# Design review: a minibinder against a DUF1801 domain-containing protein

The target is a DUF1801 domain-containing protein from Flavobacteriales.

Target sequence: MHILHELILKIMPDAQLWFLDGKNNEGKIISNPNIGYGLLNLHYTGGKTKAFYQIGMSANTGGISLYIMGIKDKAYLAQTFARQLGKANVSGYCIHFKSLKDLNMTVLEEIIRFGSGPK

Starting binder: MSKAERRALVMERFARRFNDLVERLAKENDAPPQAIPTLKDVVAIMKSVDDPEEARRYIARLEEIIRYYFPPRAARILIDEVRRFAREWLQ

Predicted starting complex, target first:
Amino acid sequence: MHILHELILKIMPDAQLWFLDGKNNEGKIISNPNIGYGLLNLHYTGGKTKAFYQIGMSANTGGISLYIMGIKDKAYLAQTFARQLGKANVSGYCIHFKSLKDLNMTVLEEIIRFGSGPK
Amino acid sequence: MSKAERRALVMERFARRFNDLVERLAKENDAPPQAIPTLKDVVAIMKSVDDPEEARRYIARLEEIIRYYFPPRAARILIDEVRRFAREWLQ
């Protein structure tokens, strides 16, 4: 989605970009392609870390998904923003909606600013 | 309680439990980070699904993705949650 992409870049102008094609090692498609923004270190068991994006965006047959990957409290988005966001499904750090016109764009911008903060 | 209200409660309980398990098990089992948003995205889409045939397709999709990303023991835990959801939601 061009409009959402431009909004994210406005908020995160220096963000590292990720382009994930959704294919496994054998070239089979296992997920929708997504664009990632920024850099987050996910902490794994045993002190291991893996790099990933802070914010992700994916288009699918049901609409658009936005992933705010750095959220510690999985209920936070739903409790803080879901009532004000508009017509969207919020589950943990995933926001799914059919069209940007269904959303309060000020609230969406707040969510992106929240997710773009320092890790 | 109406059928729609029951389905909404079943879906919300599943989404909360499943999404938490996905993140924990991915980090405990060295899964690629992509596994986490991939599975959560399917759950988010399922919240808008009313058609049982479409729901069965997404349930099967969840099990396929789980088996790809997770070793058998962790995959069993996640699949058991998916199948509990399926039994409760598709009644």
């Amino acid at each position: 989605m061009h409009i959402l992409h431009e909004l994210i870049l406005k908020i995160m102008p220096d963000a590292q970009l990720w382009f994930l094609d959704g294919k496994n090692n054998e070239g089979k498609i296992i997920s929708n392609p997504n664009i990632g923004y920024g850099l987050l270190n996910l902490h794994y068991t045993g002190g291991k870390t893996k790099a990933f994006y802070q914010i992700g965006m994916s288009a699918n047959t049901g609409g658009i998904s936005l992933y705010i990957m750095g959220i510690k409290d999985k209920a936070y988005l739903a409790q803080t923003f879901a009532r004000q966001l508009g017509k969207a499904n919020v589950s943990g750090y995933c926001i799914h909606f059919k069209s940007l016109k269904d959303l309060n764009m000020t609230v969406l911008e707040e969510i992106i600013r929240f997710g773009s903060g320092p890790k | 309680m109406s059928k729609a209200e029951r389905r909404a409660l079943v879906m919300e309980r599943f989404a909360r439990r499943f999404n938490d398990l996905v993140e924990r098990l991915a980090k405990e089992n060295d899964a690629p980070p992509q596994a986490i948003p991939t599975l959560k995205d399917v759950v988010a889409i399922m919240k808008s699904v009313d058609d049982p045939e479409e729901a069965r397709r997404y349930i099967a999709r969840l099990e396929e993705i789980i088996r790809y990303y997770f070793p058998p023991r962790a995959a069993r835990i996640l699949i058991d949650e998916v199948r509990r959801f399926a039994r409760e939601w598709l009644q």

Every structure and binding effect described here is a computed prediction, and none has been measured.

## 1. Mutant K27Q, Y69M

Per the predictions, K27Q with Y69M appears to compromise binding severely. In the starting binder, Lys27 lies against target Tyr44 and pairs its backbone with target Thr45, while Tyr69 only grazes target Ile30. The mutant has no reliable pose, so its contacts cannot explain the loss. The starting design remains the baseline.

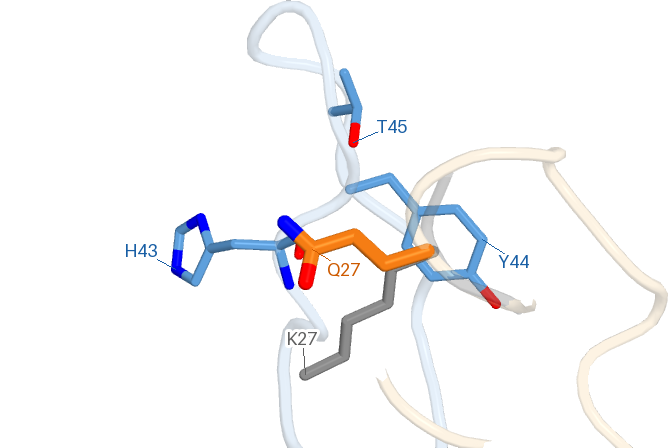
K27Q laid onto the earlier pose near target Tyr44 and Thr45, with the old side chain gray, the new one orange and target residues blue. The close-ups each come from a single predicted structure, whose polar contacts are dashed; only those that persist from model to model count as bonds in the text.

## 2. Mutant N19D, K40M, D41S, K47M

Flagging N19D, K40M, D41S and K47M: predicted to be tighter than the baseline. Binder residue 19 trades a hydrogen bond to target Ser91 for contact with target Tyr93 and Lys74, whose charge may suit aspartate. Met40 gives up lysine's bond to target Tyr93, and Ser41 drops the bonds to target Asn60 and Ser65 but stays against target Tyr67. Met47 still touches target Asn89, which gains a bond to the binder's Ala44 backbone. No swap can be credited alone, and all four carry forward.

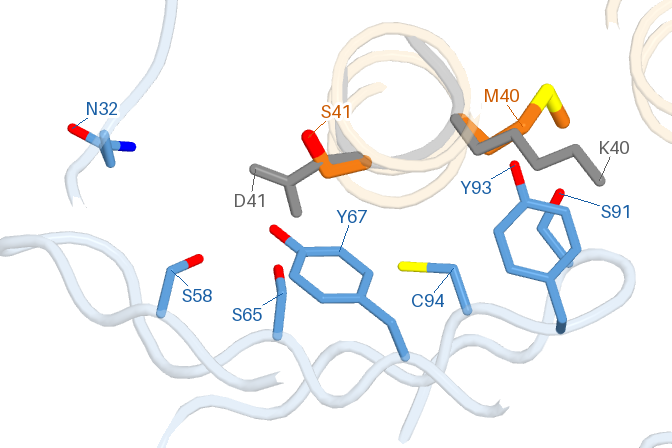
D41S and K40M with target Ser65, Tyr67, Ser91, Tyr93 and Cys94.

## 3. Mutant S41Y, R61A

Introducing S41Y and R61A sharply lowers predicted affinity, and no dependable pose emerges. Tyrosine may be too bulky where binder Ser41 meets target Tyr67, and alanine cannot reproduce binder Arg61's hydrogen bond to the target's Ile30 backbone. Neither swap is kept.

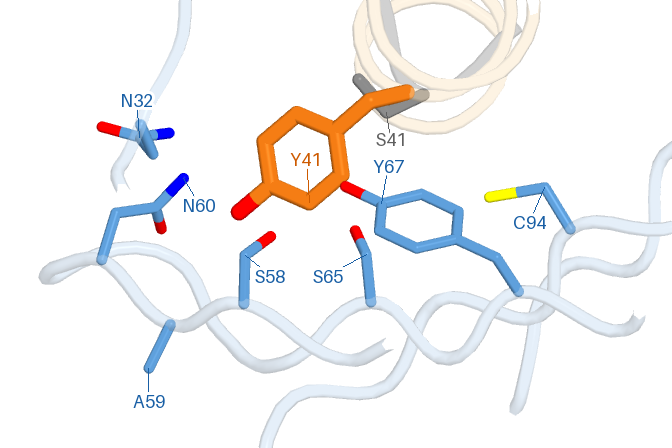
S41Y laid onto the earlier pose near target Asn60, Ser65 and Tyr67.

## 4. Mutant D30Y, P32W, M47H, E64G

Following D30Y, P32W, M47H and E64G, modelled binding is greatly reduced, and the baseline stands. The swaps remove the acids that pair binder Asp30 with target Lys48 and Lys50, and binder Glu64 with target Lys28. Lost charge pairing is a plausible cause, but the mutant cannot be placed with confidence, and the new rings at 32 and 47 may contribute.

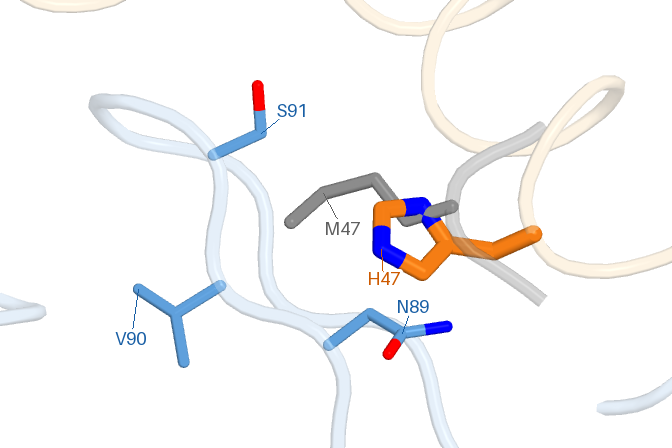
M47H laid onto the earlier pose beside target Asn89, Val90 and Ser91.

## 5. Mutant P32F, I45L, S48Q, Y68I

As computed, P32F, I45L, S48Q and Y68I appear to weaken binding badly and are dropped. Binder Leu45 reaches more of the target, but Gln48 loses serine's hydrogen bond to target Asn89, and binder Ala44 and Met47 also let go of that residue. Ile68 keeps target Ile30 but loses target Asn24, while Phe32 only brushes the surface. Loosening at the end of helix 2 may explain part of the decline.

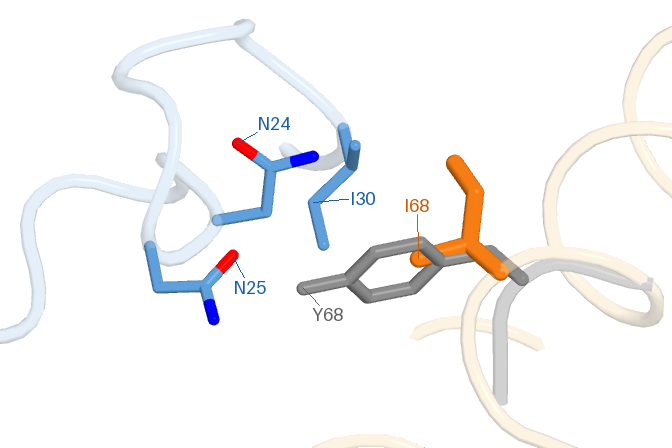
Y68I with target Asn24, Asn25 and Ile30.

## 6. Mutant P33W, T38N

Flagging P33W and T38N: predicted to be far looser than the baseline, which stays. Binder Pro33 nests among target Leu42, Lys50 and Phe52, whereas tryptophan reaches only Phe52, suggesting that this spot suits a compact ring. New hydrogen bonds from Asn38 to target Ser31 and from the Ala31 backbone to target Lys50 do not compensate.

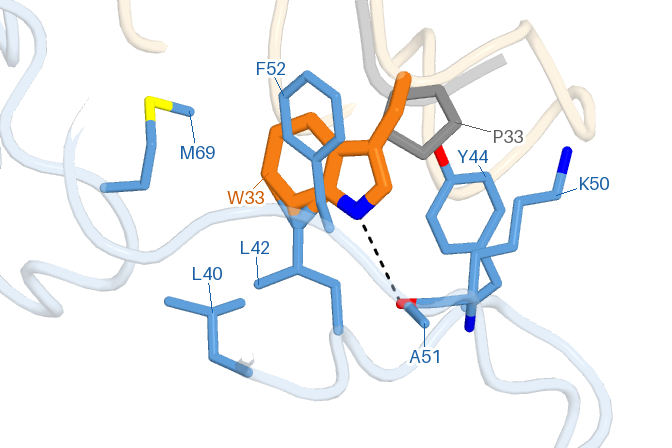
P33W with target Leu42, Lys50 and Phe52.

## 7. Mutant I36V, Y68E

Introducing I36V and Y68E lowers expected affinity steeply, so both are discarded. Binder Val36 still meets target Tyr93, and Glu68 keeps tyrosine's partners while adding a hydrogen bond to target Asn24. The contacts do not explain the loss, though a charge beside the target's nonpolar Ile30 could be costly.

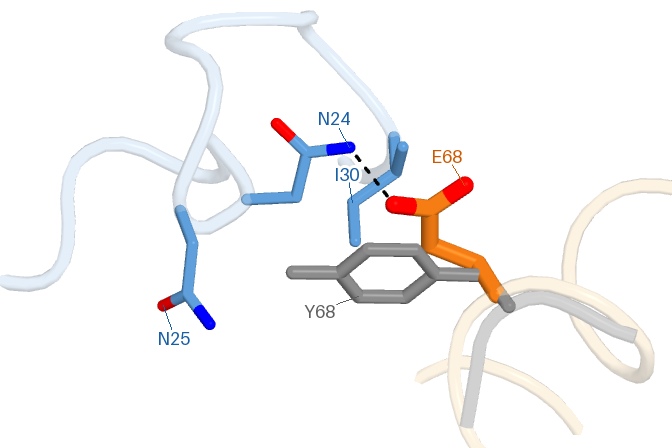
Y68E with target Asn24, Asn25 and Ile30.

## 8. Mutant E23K, Y68F

Following E23K and Y68F, predicted binding is much weaker, with no trustworthy pose. Binder Glu23 forms a salt bridge with target Lys74, so lysine here may bring repulsion. The effect of removing binder Tyr68's hydroxyl cannot be separated from this. The baseline is unchanged.

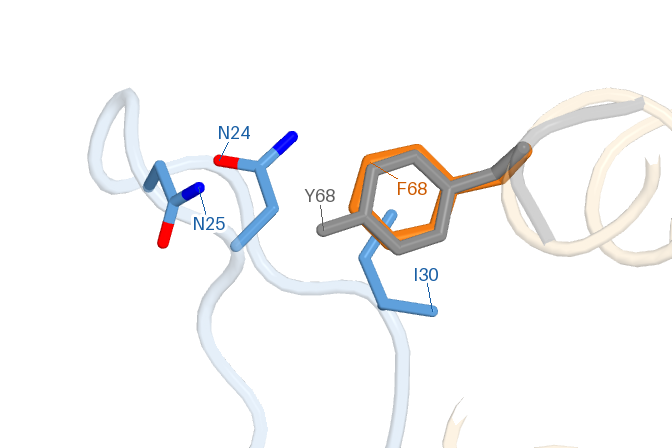
Y68F laid onto the earlier pose near target Asn24 and Ile30.

## 9. Mutant D19Q, P32F

Per the predictions, D19Q with P32F appears to compromise binding and is set aside. Binder Gln19 adds a hydrogen bond to the target's Tyr93 backbone, and Ser41 gains one to target Ser65. In the binder's loop, Phe32 hardly engages and Asp30 loses its backbone bond to target Lys50. Proline may help shape that loop, although its swap is not isolated.

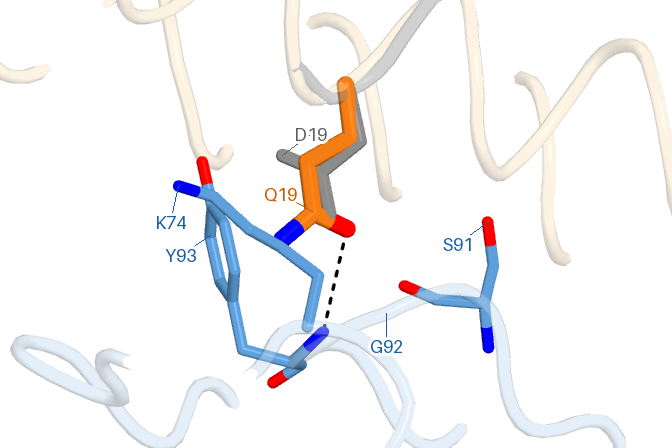
D19Q with target Lys74, Gly92 and Tyr93.

## 10. Mutant T38S, A55F

Flagging T38S and A55F: modelled as tighter, making this the new baseline. Binder Ser38 touches target Ser31 more lightly than threonine does, and Phe55 in helix 3 has no steady target contact. Elsewhere, Ser41 gains a hydrogen bond to target Ser65 and Tyr69 leaves target Ile30. These shifts offer no clear explanation for the gain.

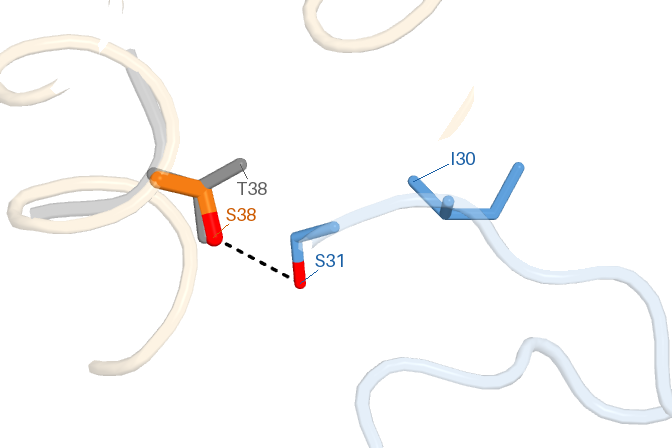
T38S with target Ile30 and Ser31.

## 11. Mutant D20S, E23L

Introducing D20S and E23L into helix 1 raises predicted affinity, and both carry forward. Each removes a salt bridge to target Lys74, but Ser20 hydrogen-bonds to that lysine instead. Leu23 rests on target Tyr93 without glutamate's hydrogen bond, and binder Val43 now reaches target Ser91. Covering the aromatic ring with leucine may be cheaper than stripping water from an acid.

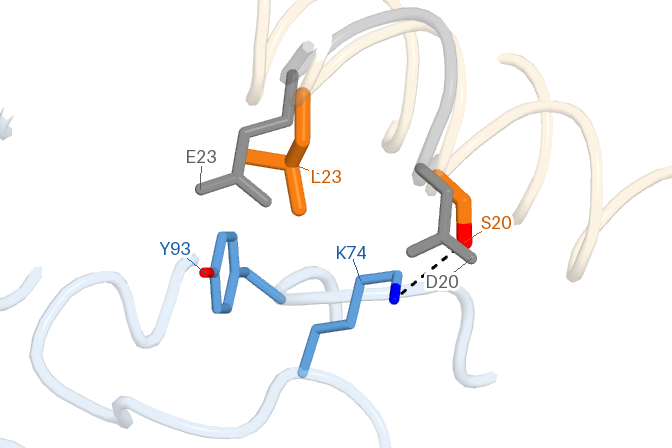
E23L and D20S with target Lys74 and Tyr93.

## 12. Mutant L9E, S41D

Following L9E and S41D, computed binding is essentially unaltered, so the baseline stays. Binder residue 9 has no steady target contact in either form. Asp41 replaces serine's hydrogen bond to target Ser65 with bonds to target Ser58 and Tyr67, while Asp30 loses its backbone bond to target Lys50. The patch facing residue 41 seems to accept either small polar side chain.

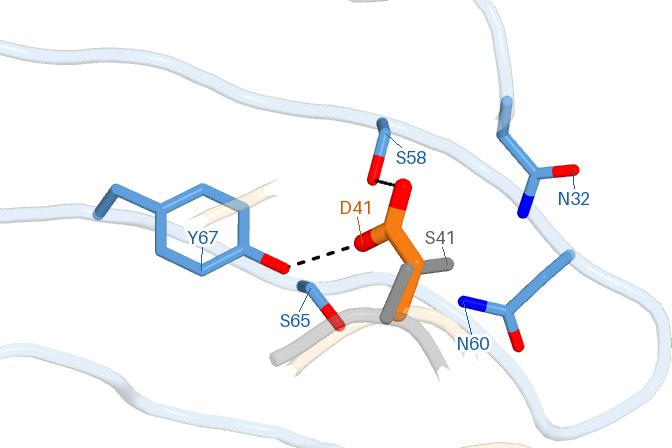
S41D near target Ser58, Ser65 and Tyr67, with the old binder laid onto the new pose.

## 13. Mutant I36Y, Y68M

As modelled, I36Y with Y68M appears to compromise binding heavily and is not kept. Both positions retain their partners, and Tyr36 adds a bond to the target's Tyr93 backbone. However, binder Asp19 and Met40 lose target Gly92, and Pro37 loses target Met69. The larger ring may displace its neighbours, though Met68 could share responsibility.

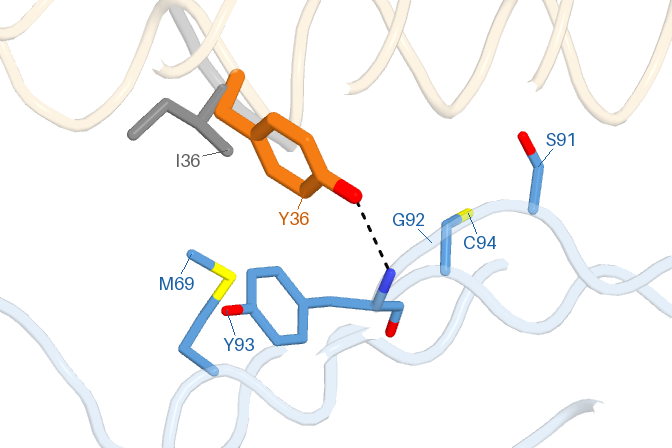
I36Y with target Met69, Gly92 and Tyr93.

## 14. Mutant L23E, P37M

Flagging L23E and P37M: expected to be much looser than the baseline, which holds. Binder Glu23 regains its salt bridge to target Lys74 as Ser20 loses its bond there. Pro37 fits against target Phe52, Tyr67 and Met69, but methionine keeps only Tyr67, and binder Ile36 also loses Met69. The restored charge pair apparently cannot offset poorer hydrophobic packing.

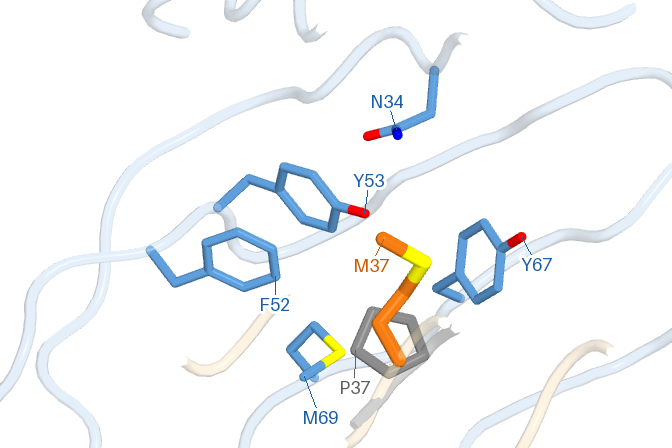
P37M with target Phe52, Tyr67 and Met69.

## 15. Mutant A15H, L23R

Introducing A15H and L23R greatly lowers modelled affinity, and neither is retained. Binder His15 bonds to target Ser91, while Asp19 loses its bonds to target Ser91 and Gly92, which suggests competition. Arg23 hydrogen-bonds to target Tyr93 but, like lysine in mutant 8, may be repelled by target Lys74.

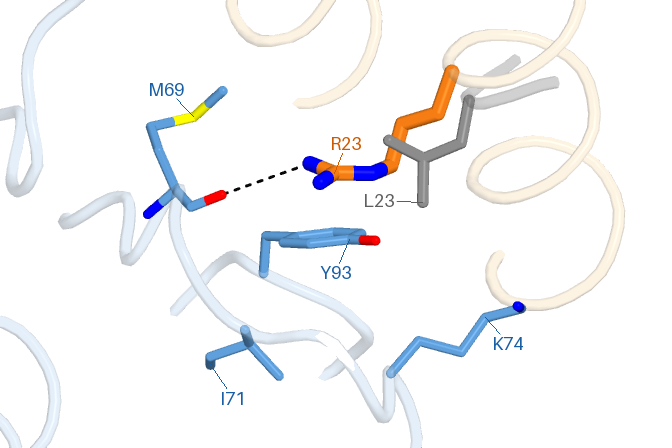
L23R with target Met69, Ile71, Lys74 and Tyr93.

## 16. Mutant D30A, A31G, A44M, E64Q

Following D30A, A31G, A44M and E64Q, predicted binding is strongly reduced, leaving the baseline in place. The binder's loop keeps its backbone bonds, but the salt bridges to target Lys48, Lys50 and Lys28 vanish. Met44 reaches target Cys94 and His96 while losing the backbone bond to target Asn89. As in mutant 4, the missing acids are likely contributors, though other swaps accompany them.

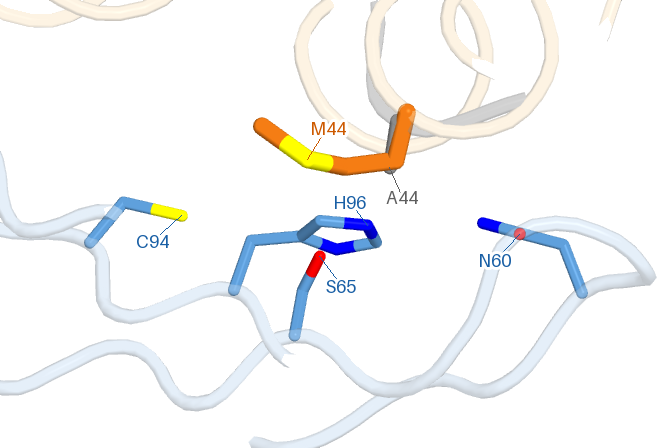
A44M near target Cys94 and His96, with the old binder laid onto the new pose.

## 17. Mutant A15G, D19E, K27E, Y69R

Per the predictions, A15G, D19E, K27E and Y69R appear to impair binding severely and are dropped. Binder Glu19 preserves aspartate's hydrogen bonds, but Glu27 loses the backbone pairing with target Thr45 and Arg69 leaves target Ile30. Gly15 may also destabilize helix 1. Mutant 1 alters 27 and 69 too, which casts suspicion on that pair without separating them.

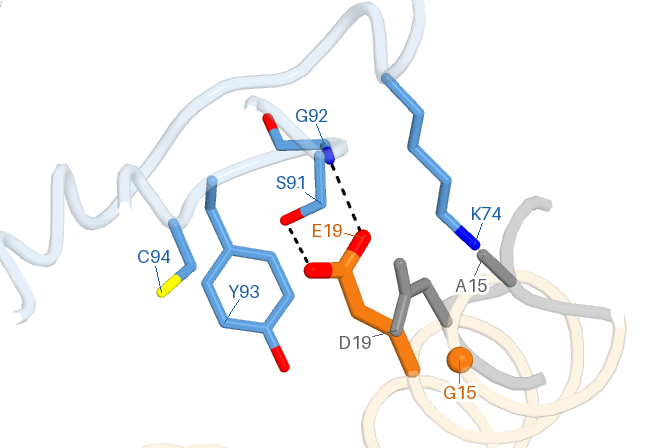
D19E and A15G with target Ser91, Gly92 and Tyr93.

## 18. Mutant V10I, S20D, A31V, M40F

Flagging V10I, S20D, A31V and M40F: predicted to be about level with the baseline, which is retained. Binder Ile10 makes no steady target contact, Asp20 forms a salt bridge with target Lys74, and Val31 keeps the backbone bond to target Tyr44. Phe40 covers target Gly92 and Tyr93 as methionine does. Binder Asp30's backbone bond to target Lys50 is lost without evident cost, as in mutant 12.

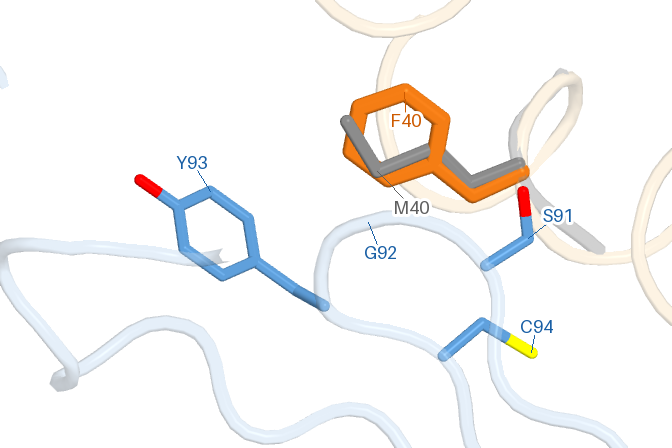
M40F with target Gly92 and Tyr93.

## What this target wants from a binder

The best design combines mutants 2, 10 and 11, carrying N19D, D20S, E23L, T38S, K40M, D41S, K47M and A55F. It is predicted to bind far better than the start.

Final binder: MSKAERRALVMERFARRFDSLVLRLAKENDAPPQAIPSLMSVVAIMMSVDDPEEFRRYIARLEEIIRYYFPPRAARILIDEVRRFAREWLQ

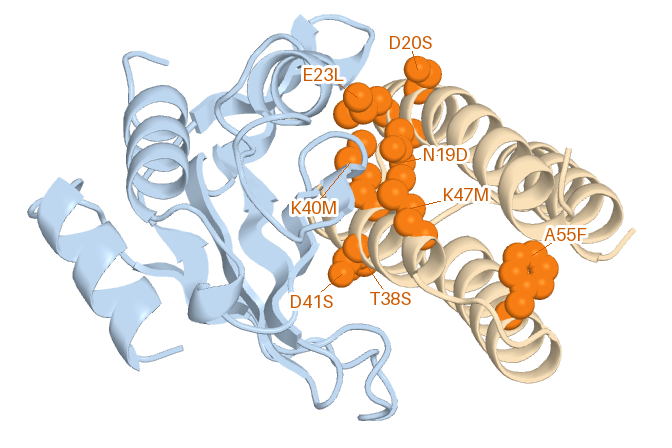
The final complex, with the target pale blue, the binder pale orange and side chains that differ from the start as orange spheres.

Because the swaps come in groups, preferences at single positions are inferences. The predictions favor compact nonpolar residues at binder positions 33, 36 and 37, against target Phe52, Tyr67, Met69 and Tyr93. Leucine at 23 and methionine or phenylalanine at 40 complete the cover over target Tyr93. Small polar residues suit binder positions 19, 20 and 41, while Ala44, Met47 and Ser48 hold target Asn89.

Around that core, the predictions favor keeping binder Asp30 and Glu64 opposite the target's lysines, Lys27 along target Tyr44 and Thr45, and Arg61 and Tyr68 on target Ile30. They disfavor positive charge at binder position 23 and larger side chains at 32, 33, 36, 37 and 44, as well as tyrosine at 41. Added hydrogen bonds repeatedly fail to rescue mutants that lose existing packing.